The target is the Imm21 family immunity protein from Chitinimonas koreensis.

Target sequence: MASETVKASDGSAEWIKSGGGPLICMERTLVHQWRGVEGSSTAAALAEGYANDYQMACSVQDYLGVIELDSGNALILGDMPLETRTWHCKDGFFSIVRIFYADPDVDVIQLLEDAGDIDAMDSVESVDVEIKTGELVLFDSAYPGWDMGDMHLFFNIPPGKYTIITKQCEPDDRTSVLIHQFGSPQIVSMATSALPSPLSR

Starting minibinder sequence: MKIKLKDLAPEVRYAIAEMQWIVKSVDRTEEEHKEFVRKILKELNEKGLSTDEEEEYAYEFMAEYVESYMKQQ

Predicted starting complex, target first:
């Protein structure tokens, strides 16, 4: 239902933060699978005996983790709750930016654009994920997906298989951010299953 | 040896991130924010999660943050 789009109709460029646990990023078509603190409805949460989906999200120790849903995947922005925003770079890449620290009057995105050369920054992690629709939302994993609260961001990226590289970046002596840089998507929407996956053989 | 923000123990860096958000989210006086910051950093030090030098450095950083934020209000 298009009327469920909140005050940011296409994912406005605002900073969000959870109430204490990790943020989750998932395709909008999957949000009804996420029960937050209200229950366990994902196969992994049920199989491992987590009290609820939120407790499963809290188990992710990496900066960015992938959890399997019944019909897709979700990203967990793990470790610590940080102020988070989407960033569509001038070079056409998409990133998620999380602030460790910055002075209150600093435009962090402008600093990153002015610093340039994000590709030269230290890579600390990577994950692979398939994005099928490309319509995504970031929200507090403590909430159920049908009632995700005020701190959420909608955004769109091309569908495909992504490698997401997590980088630490200090654009100046007083600013430290974590960047989840999405690579170029590998296209899967054209029935790429014409050849079986090597793993299925 | 001079401490840099990036070299702080993980729990101290995460506390800084949390305190920055709380300063922006909760309506307090400058003095109340600074007392909150000092309390949190002292608790980390008492748990052995920071050195005395890290605690003092983080307090000075956060005190400057609070002062800058309060000027903008």
């Amino acid at each position: 239902m298009a009327s469920e789009t909140v005050k940011a109709s296409d994912g406005s460029a605002e900073w969000i933060k959870s109430g204490g646990g990790p943020l989750i990023c998932m395709e909008r078509t999957l949000v009804h699978q996420w029960r937050g603190v209200e229950g366990s409805s994902t196969a992994a949460a049920l199989a491992e005996g987590y009290a609820n989906d939120y407790q499963m999200a809290c188990s992710v120790q990496d900066y960015l983790g992938v959890i399997e849903l019944d019909s897709g995947n979700a990203l967990i922005l793990g470790d610590m709750p940080l102020e988070t925003r989407t960033w569509h770079c001038k070079d056409g890449f998409f990133s998620i930016v999380r602030i460790f620290y910055a002075d209150p009057d600093v435009d962090v995105i402008q600093l990153l654009e002015d610093a340039g050369d994000i590709d030269a920054m230290d890579s600390v992690e990577s994950v692979d994920v398939e994005i099928k629709t490309g319509e995504l939302v970031l929200f507090d994993s403590a909430y159920p997906g049908w009632d995700m609260g005020d701190m959420h961001l909608f955004f769109n990226i091309p569908p495909g298989k992504y490698t997401i590289i997590t980088k630490q970046c200090e654009p100046d002596d007083r600013t430290s951010v974590l960047i989840h840089q999405f690579g170029s998507p590998q296209i899967v929407s054209m029935a790429t299953s014409a050849l079986p996956s090597p793993l299925s053989r | 040896m001079k401490i840099k923000l990036k070299d702080l123990a993980p729990e101290v860096r995460y506390a800084i991130a949390e305190m920055q958000w709380i300063v922006k989210s909760v309506d307090r006086t400058e003095e109340e924010h600074k007392e909150f910051v000092r309390k949190i950093l002292k608790e980390l030090n008492e748990k052995g999660l920071s050195t005395d030098e890290e605690e003092e450095y983080a307090y000075e950083f956060m005190a400057e943050y609070v002062e800058s934020y309060m000027k903008q209000q």

All structures and binding outcomes here are computed predictions, not measurements.

## Round 1: S68K

The binder's S68, in helix 3, rests against the target's P104. What happens to binding when the binder carries S68K?

Predicted binding improves greatly, and this variant becomes the parent sequence, the base for further mutations. K68 still meets P104 and adds a salt bridge to target D103, although it also approaches the target's positive R174. A long, positive side chain probably suits this acidic loop.

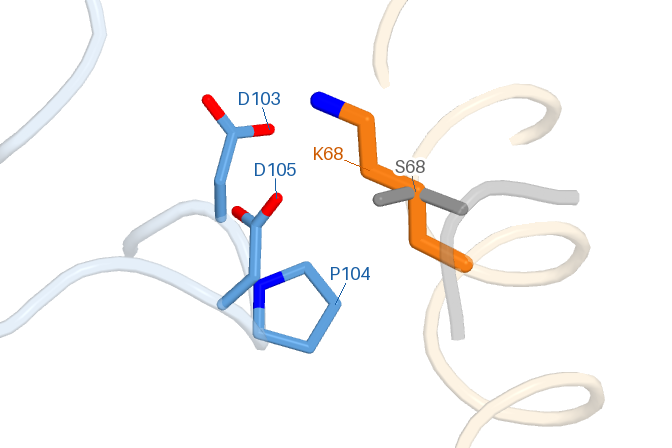
S68K beside target D103, P104 and D105, with the old side chain gray, the new one orange and target residues blue. In every panel, a dashed line is a polar contact in that particular model; the text counts only contacts that most of the models share.

## Round 2: Y65H and K68H

The binder's Y65 lies along target A102, D103 and P104, while K68 meets D103 and P104. Can the Y65H, K68H variant out-bind the parent sequence?

No, it is predicted to fall far short, and both mutations are dropped. No reliable bound arrangement emerges, so contacts cannot explain the result. Histidine, being mostly uncharged, may replace neither lysine's charge nor tyrosine's broad ring.

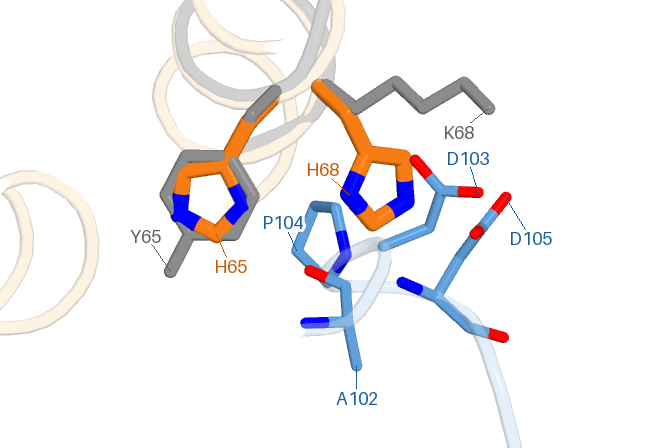
Y65H and K68H laid onto the parent sequence's pose, near target A102, D103, P104 and D105.

## Round 3: Y14R and F36Y

In the binder's helix 1, Y14 hydrogen-bonds to target Y63 and D79 and leans on M80 and F100. Binder F36, in helix 2, has no lasting target contact. Is Y14R with F36Y a gain, a loss or neutral?

It is a predicted gain, and both mutations join the parent sequence. R14 forms a salt bridge with D79 while staying against M80 and F100. Y36 remains outside the interface, so arginine is the likelier cause, though the pair is not separated.

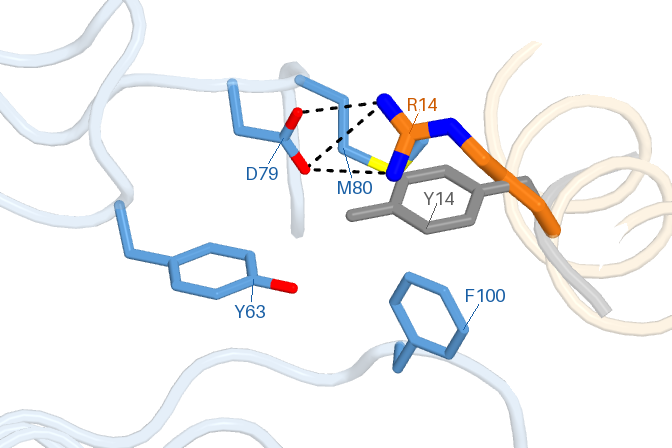
Y14R among target Y63, D79, M80 and F100.

## Round 4: R14K and K24M

The binder's R14 engages target D79, M80 and F100, and its K24, further along helix 1, forms a salt bridge with target E83. Do R14K and K24M make this binder stickier?

No, it is modelled as less sticky, and the parent sequence stands. K14 keeps D79 and M80 but loses F100, while M24 touches E83 without pairing charges. Either loss could be responsible.

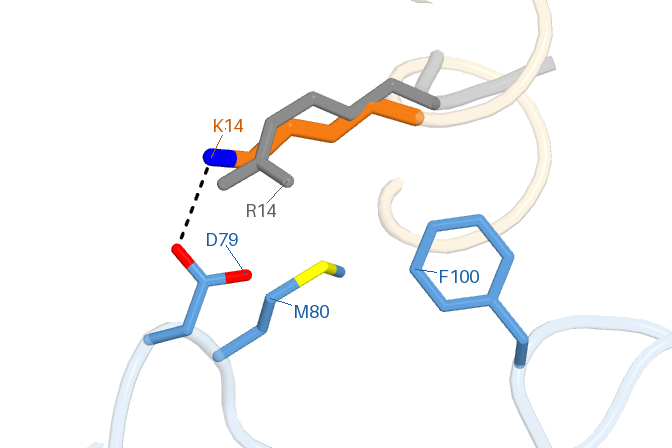
R14K with target D79, M80 and F100.

## Round 5: R14K and K68S

Binder R14 again starts against target D79, M80 and F100, while K68 touches only target P104 in the current model. How does the R14K, K68S variant stack up against the parent sequence?

It comes out far behind in predicted binding and is discarded. K14 again loses F100, and S68 still meets P104. Together with round 1, the drop suggests that a positive charge near the acidic loop matters even without a steady salt bridge, though R14K may share the blame.

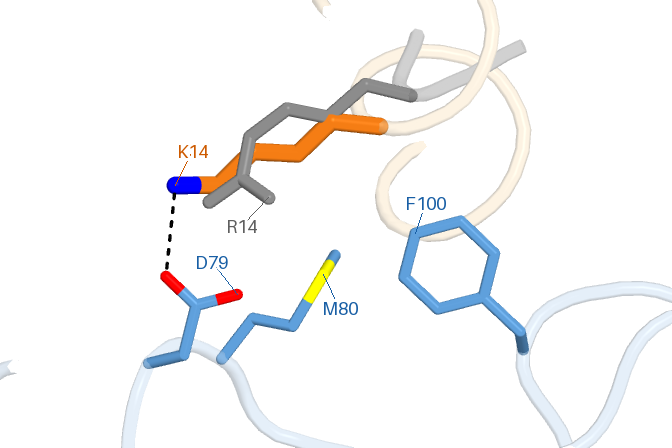
R14K facing target D79, M80 and F100.

## Round 6: A17S and K24M

The binder's A17, in helix 1, sits against target F100, and its K24 pairs with target E83. What happens to binding with A17S and K24M?

Binding is predicted to improve, and both mutations are carried forward. S17 contacts target M80 and F100 and hydrogen-bonds to the F100 backbone, while M24 stays against E83 without the salt bridge. Serine plausibly adds a polar bond with little bulk. K24M has now appeared in both a loss and a gain, so its own effect is unclear.

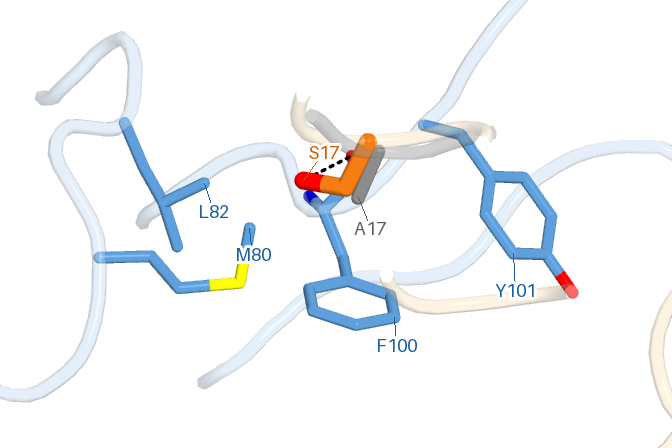
A17S among target M80, L82, F100 and Y101.

## Round 7: R14I

Binder R14 bridges to target D79 and lies across M80 and F100. Can the R14I variant out-bind the parent sequence?

No, its computed binding falls far short, so arginine stays. I14 retains only M80. This lone mutation shows that the position matters, probably because a short, branched hydrocarbon can neither pair with D79 nor reach F100.

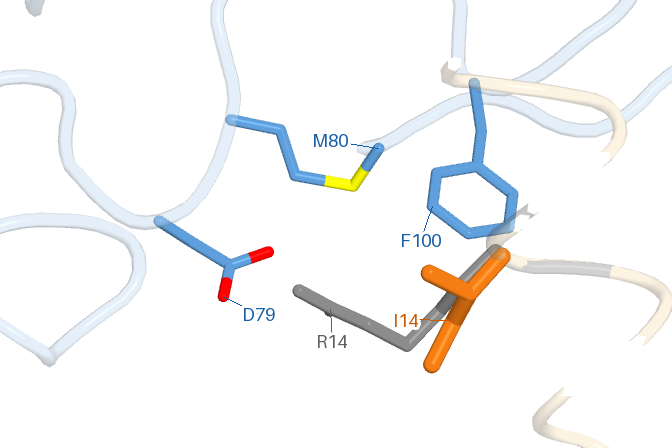
R14I beside target D79, M80 and F100.

## Round 8: L5G and I16M

L5, in the binder's opening loop, nestles against target Y101 and R174, and binder I16 meets Y101 from helix 1. Would you call L5G with I16M a gain, a loss or neutral?

The prediction is a large loss, and neither mutation is kept. G5 only grazes target Y101 and E170, whereas M16 maintains its Y101 contact. Removing leucine likely uncovers the aromatic ring and loosens the loop, although methionine may also contribute.

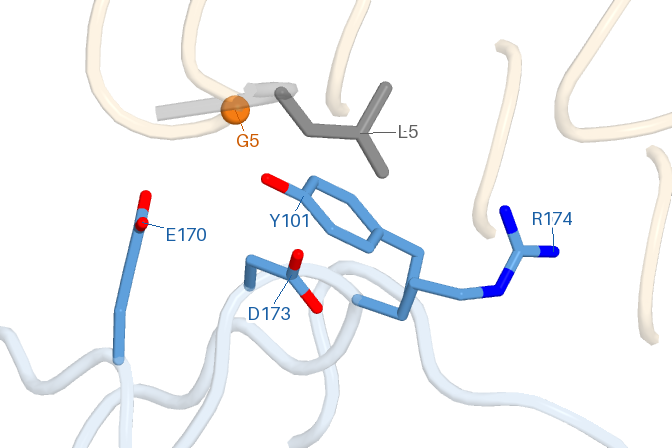
L5G near target Y101, E170, D173 and R174.

## Round 9: M24E

The binder's M24 rests on target E83. Does M24E make this binder stickier?

No, it is predicted to be far less sticky, and methionine remains. E24 gains a salt bridge to the target's K17 but puts a negative charge beside E83. Repulsion apparently outweighs the new pairing, a reminder to check every neighbour of an added charge.

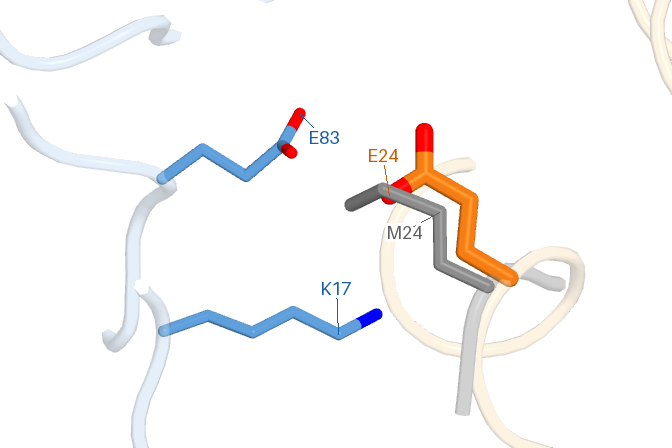
M24E with target K17 and E83.

## Round 10: K6E and S17G

The binder's loop residue K6 touches target E170, and its S17 meets M80 and bonds to the F100 backbone. How does the K6E, S17G variant compare with the parent sequence?

Its modelled binding is far behind, so it is set aside. E6 brings a like charge close to E170, and G17 only brushes target M80, F100 and Y101. Repulsion, the missing hydrogen bond and glycine's tendency to destabilize helices could all play a part.

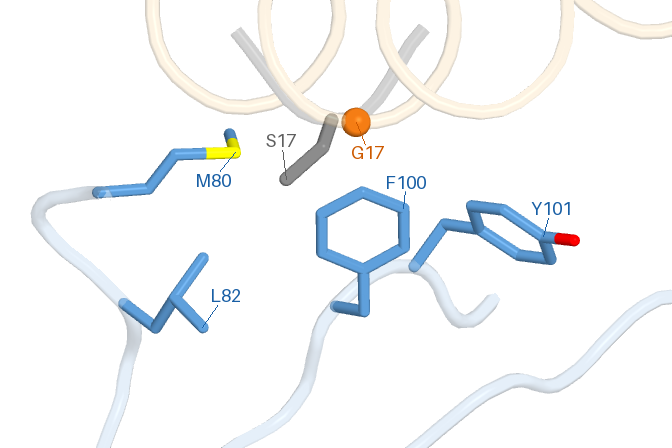
S17G among target M80, L82, F100 and Y101.

## Round 11: S17A and K68S

Binder S17 bonds to the target's F100 backbone, while K68 touches target P104 and now pairs with D105. What happens to binding when S17A and K68S restore the starting residues?

Predicted binding deteriorates sharply, and the parent sequence is unchanged. A17 still meets M80 and F100, and S68 still meets P104, but the hydrogen bond and salt bridge are gone. A new hydrogen bond from binder Q72 to D105 seems too little to compensate.

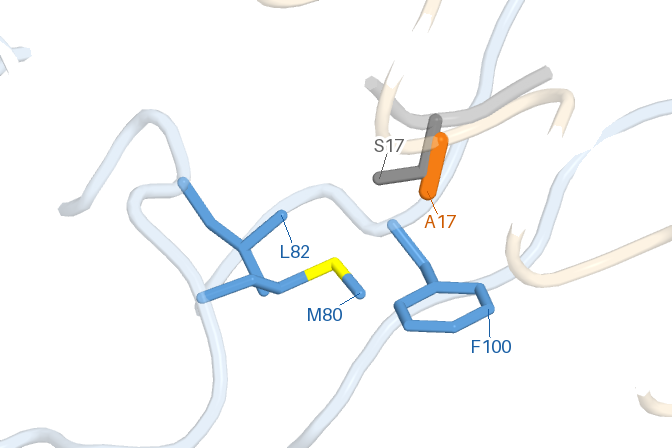
S17A beside target M80, L82 and F100.

## Round 12: S17I and E18V

The binder's S17 fits against target M80 and F100, while its neighbour E18 hardly reaches M80. Can the S17I, E18V variant out-bind the parent sequence?

No, it falls far short in the prediction and is dropped. I17 contacts M80 and F100 without the backbone bond, and V18 remains marginal. Losing the hydroxyl may be costly, and adjacent beta-branched residues are also a poor fit for a helix.

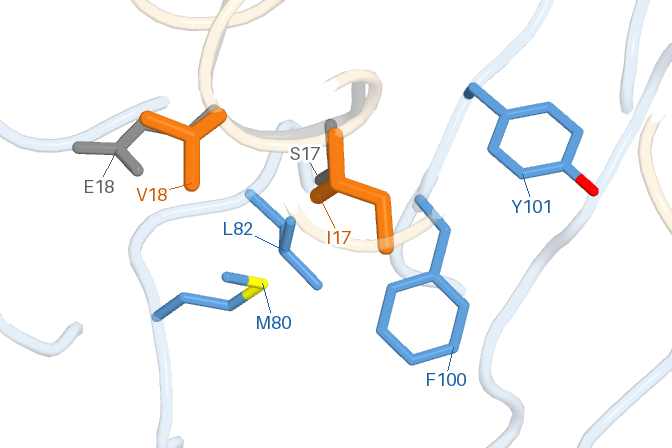
S17I and E18V near target M80, L82, F100 and Y101.

## Round 13: S17L and W21S

Binder S17 meets target M80 and F100, and a helical turn away W21 covers target G19, G20 and P81. Is S17L with W21S a gain, a loss or neutral?

It is a large computed loss, and neither mutation survives. L17 adds contact with target L82 but lacks the backbone bond, and S21 finds no stable partner. The binder shifts, and its R14 loses the bridge to D79. Extra bulk at 17, the missing ring at 21, or both may unseat the helix.

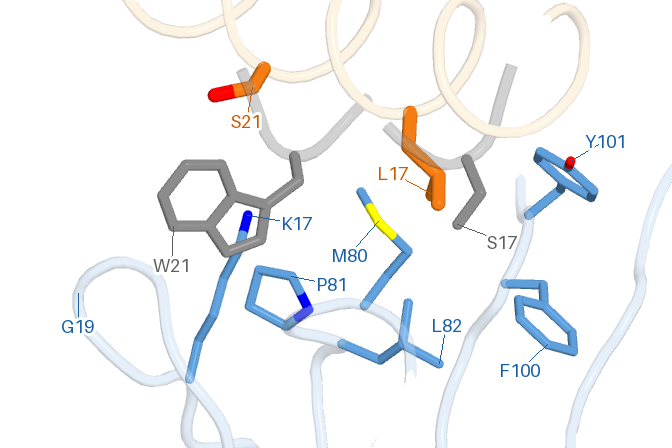
S17L and W21S with target K17, G19, M80, P81, L82, F100 and Y101.

## Round 14: K4R and R13G

K4, in the binder's loop, touches target D173, and R13, in helix 1, lies against target Y101. Do K4R and R13G make the binder stickier?

No, it is expected to be less sticky, and the parent sequence holds. R4 makes no persistent contact, G13 only skims F100 and Y101, and binder K68 loses its bridge to D105. Reduced cover of Y101 and a more flexible helix are plausible causes, though K4R cannot be excluded.

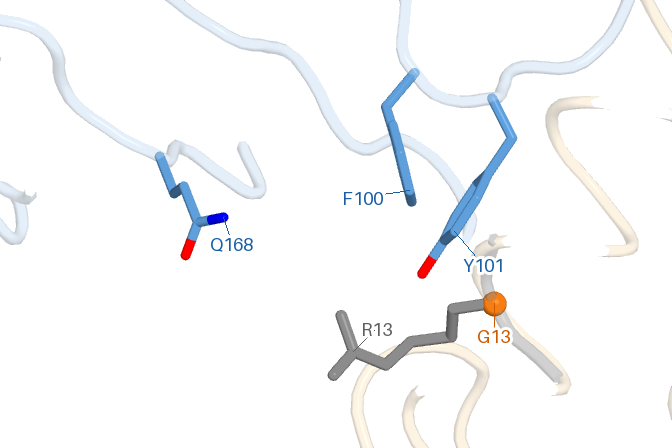
R13G near target F100, Y101 and Q168.

## Round 15: L5I and R14N

Binder L5 contacts target Y101 and R174, and binder R14 engages D79, M80 and F100. How does the L5I, R14N variant stack up against the parent sequence?

It trails far behind in predicted binding and is not kept. I5 preserves leucine's partners, but N14 loses the salt bridge and scarcely reaches M80 and F100. The short, neutral asparagine is the stronger suspect, in line with round 7.

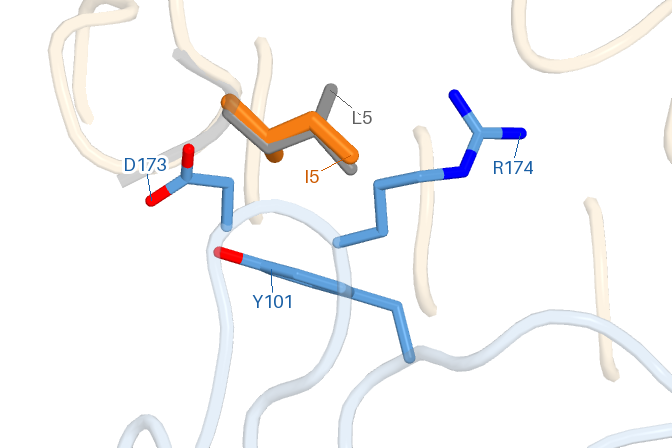
L5I beside target Y101, D173 and R174.

## What the target wants

The best design comes from round 6. It carries Y14R, A17S, K24M, F36Y and S68K, and is predicted to bind far better than the start, with a confidently modelled interface.

Final sequence: MKIKLKDLAPEVRRAISEMQWIVMSVDRTEEEHKEYVRKILKELNEKGLSTDEEEEYAYEFMAEYVEKYMKQQ

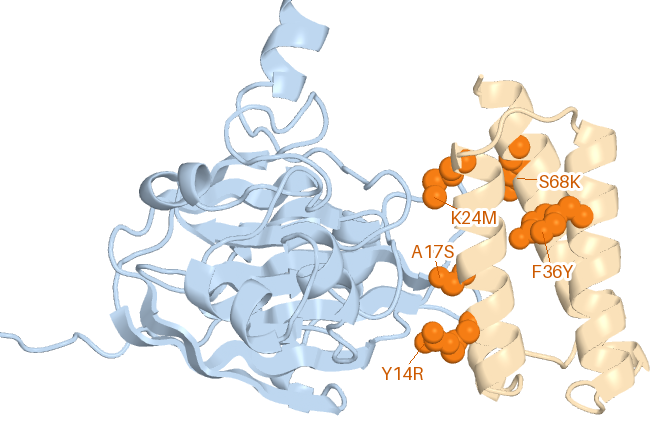
The final complex, with the target pale blue, the binder pale orange and side chains that differ from the start as orange spheres.

The predictions favor a binder that surrounds the target's F100 and Y101 and offers positive charges to the nearby acidic loops. Single mutations give the clearest evidence: lysine at binder position 68, beside target D103, P104 and D105, and arginine at 14, which pairs with D79 while reaching M80 and F100. At 24, next to target E83, methionine is much preferred to glutamate.

Paired mutations suggest, less firmly, a small hydrogen-bonding serine at binder position 17, tryptophan at 21 over target G19, G20 and P81, tyrosine at 65 against P104, and substantial side chains at 5 and 13 to cover Y101. The predictions favor avoiding negative charges beside target E83 or E170, glycine at contact positions, bulky hydrophobic residues at binder position 17 and short, uncharged ones at 14.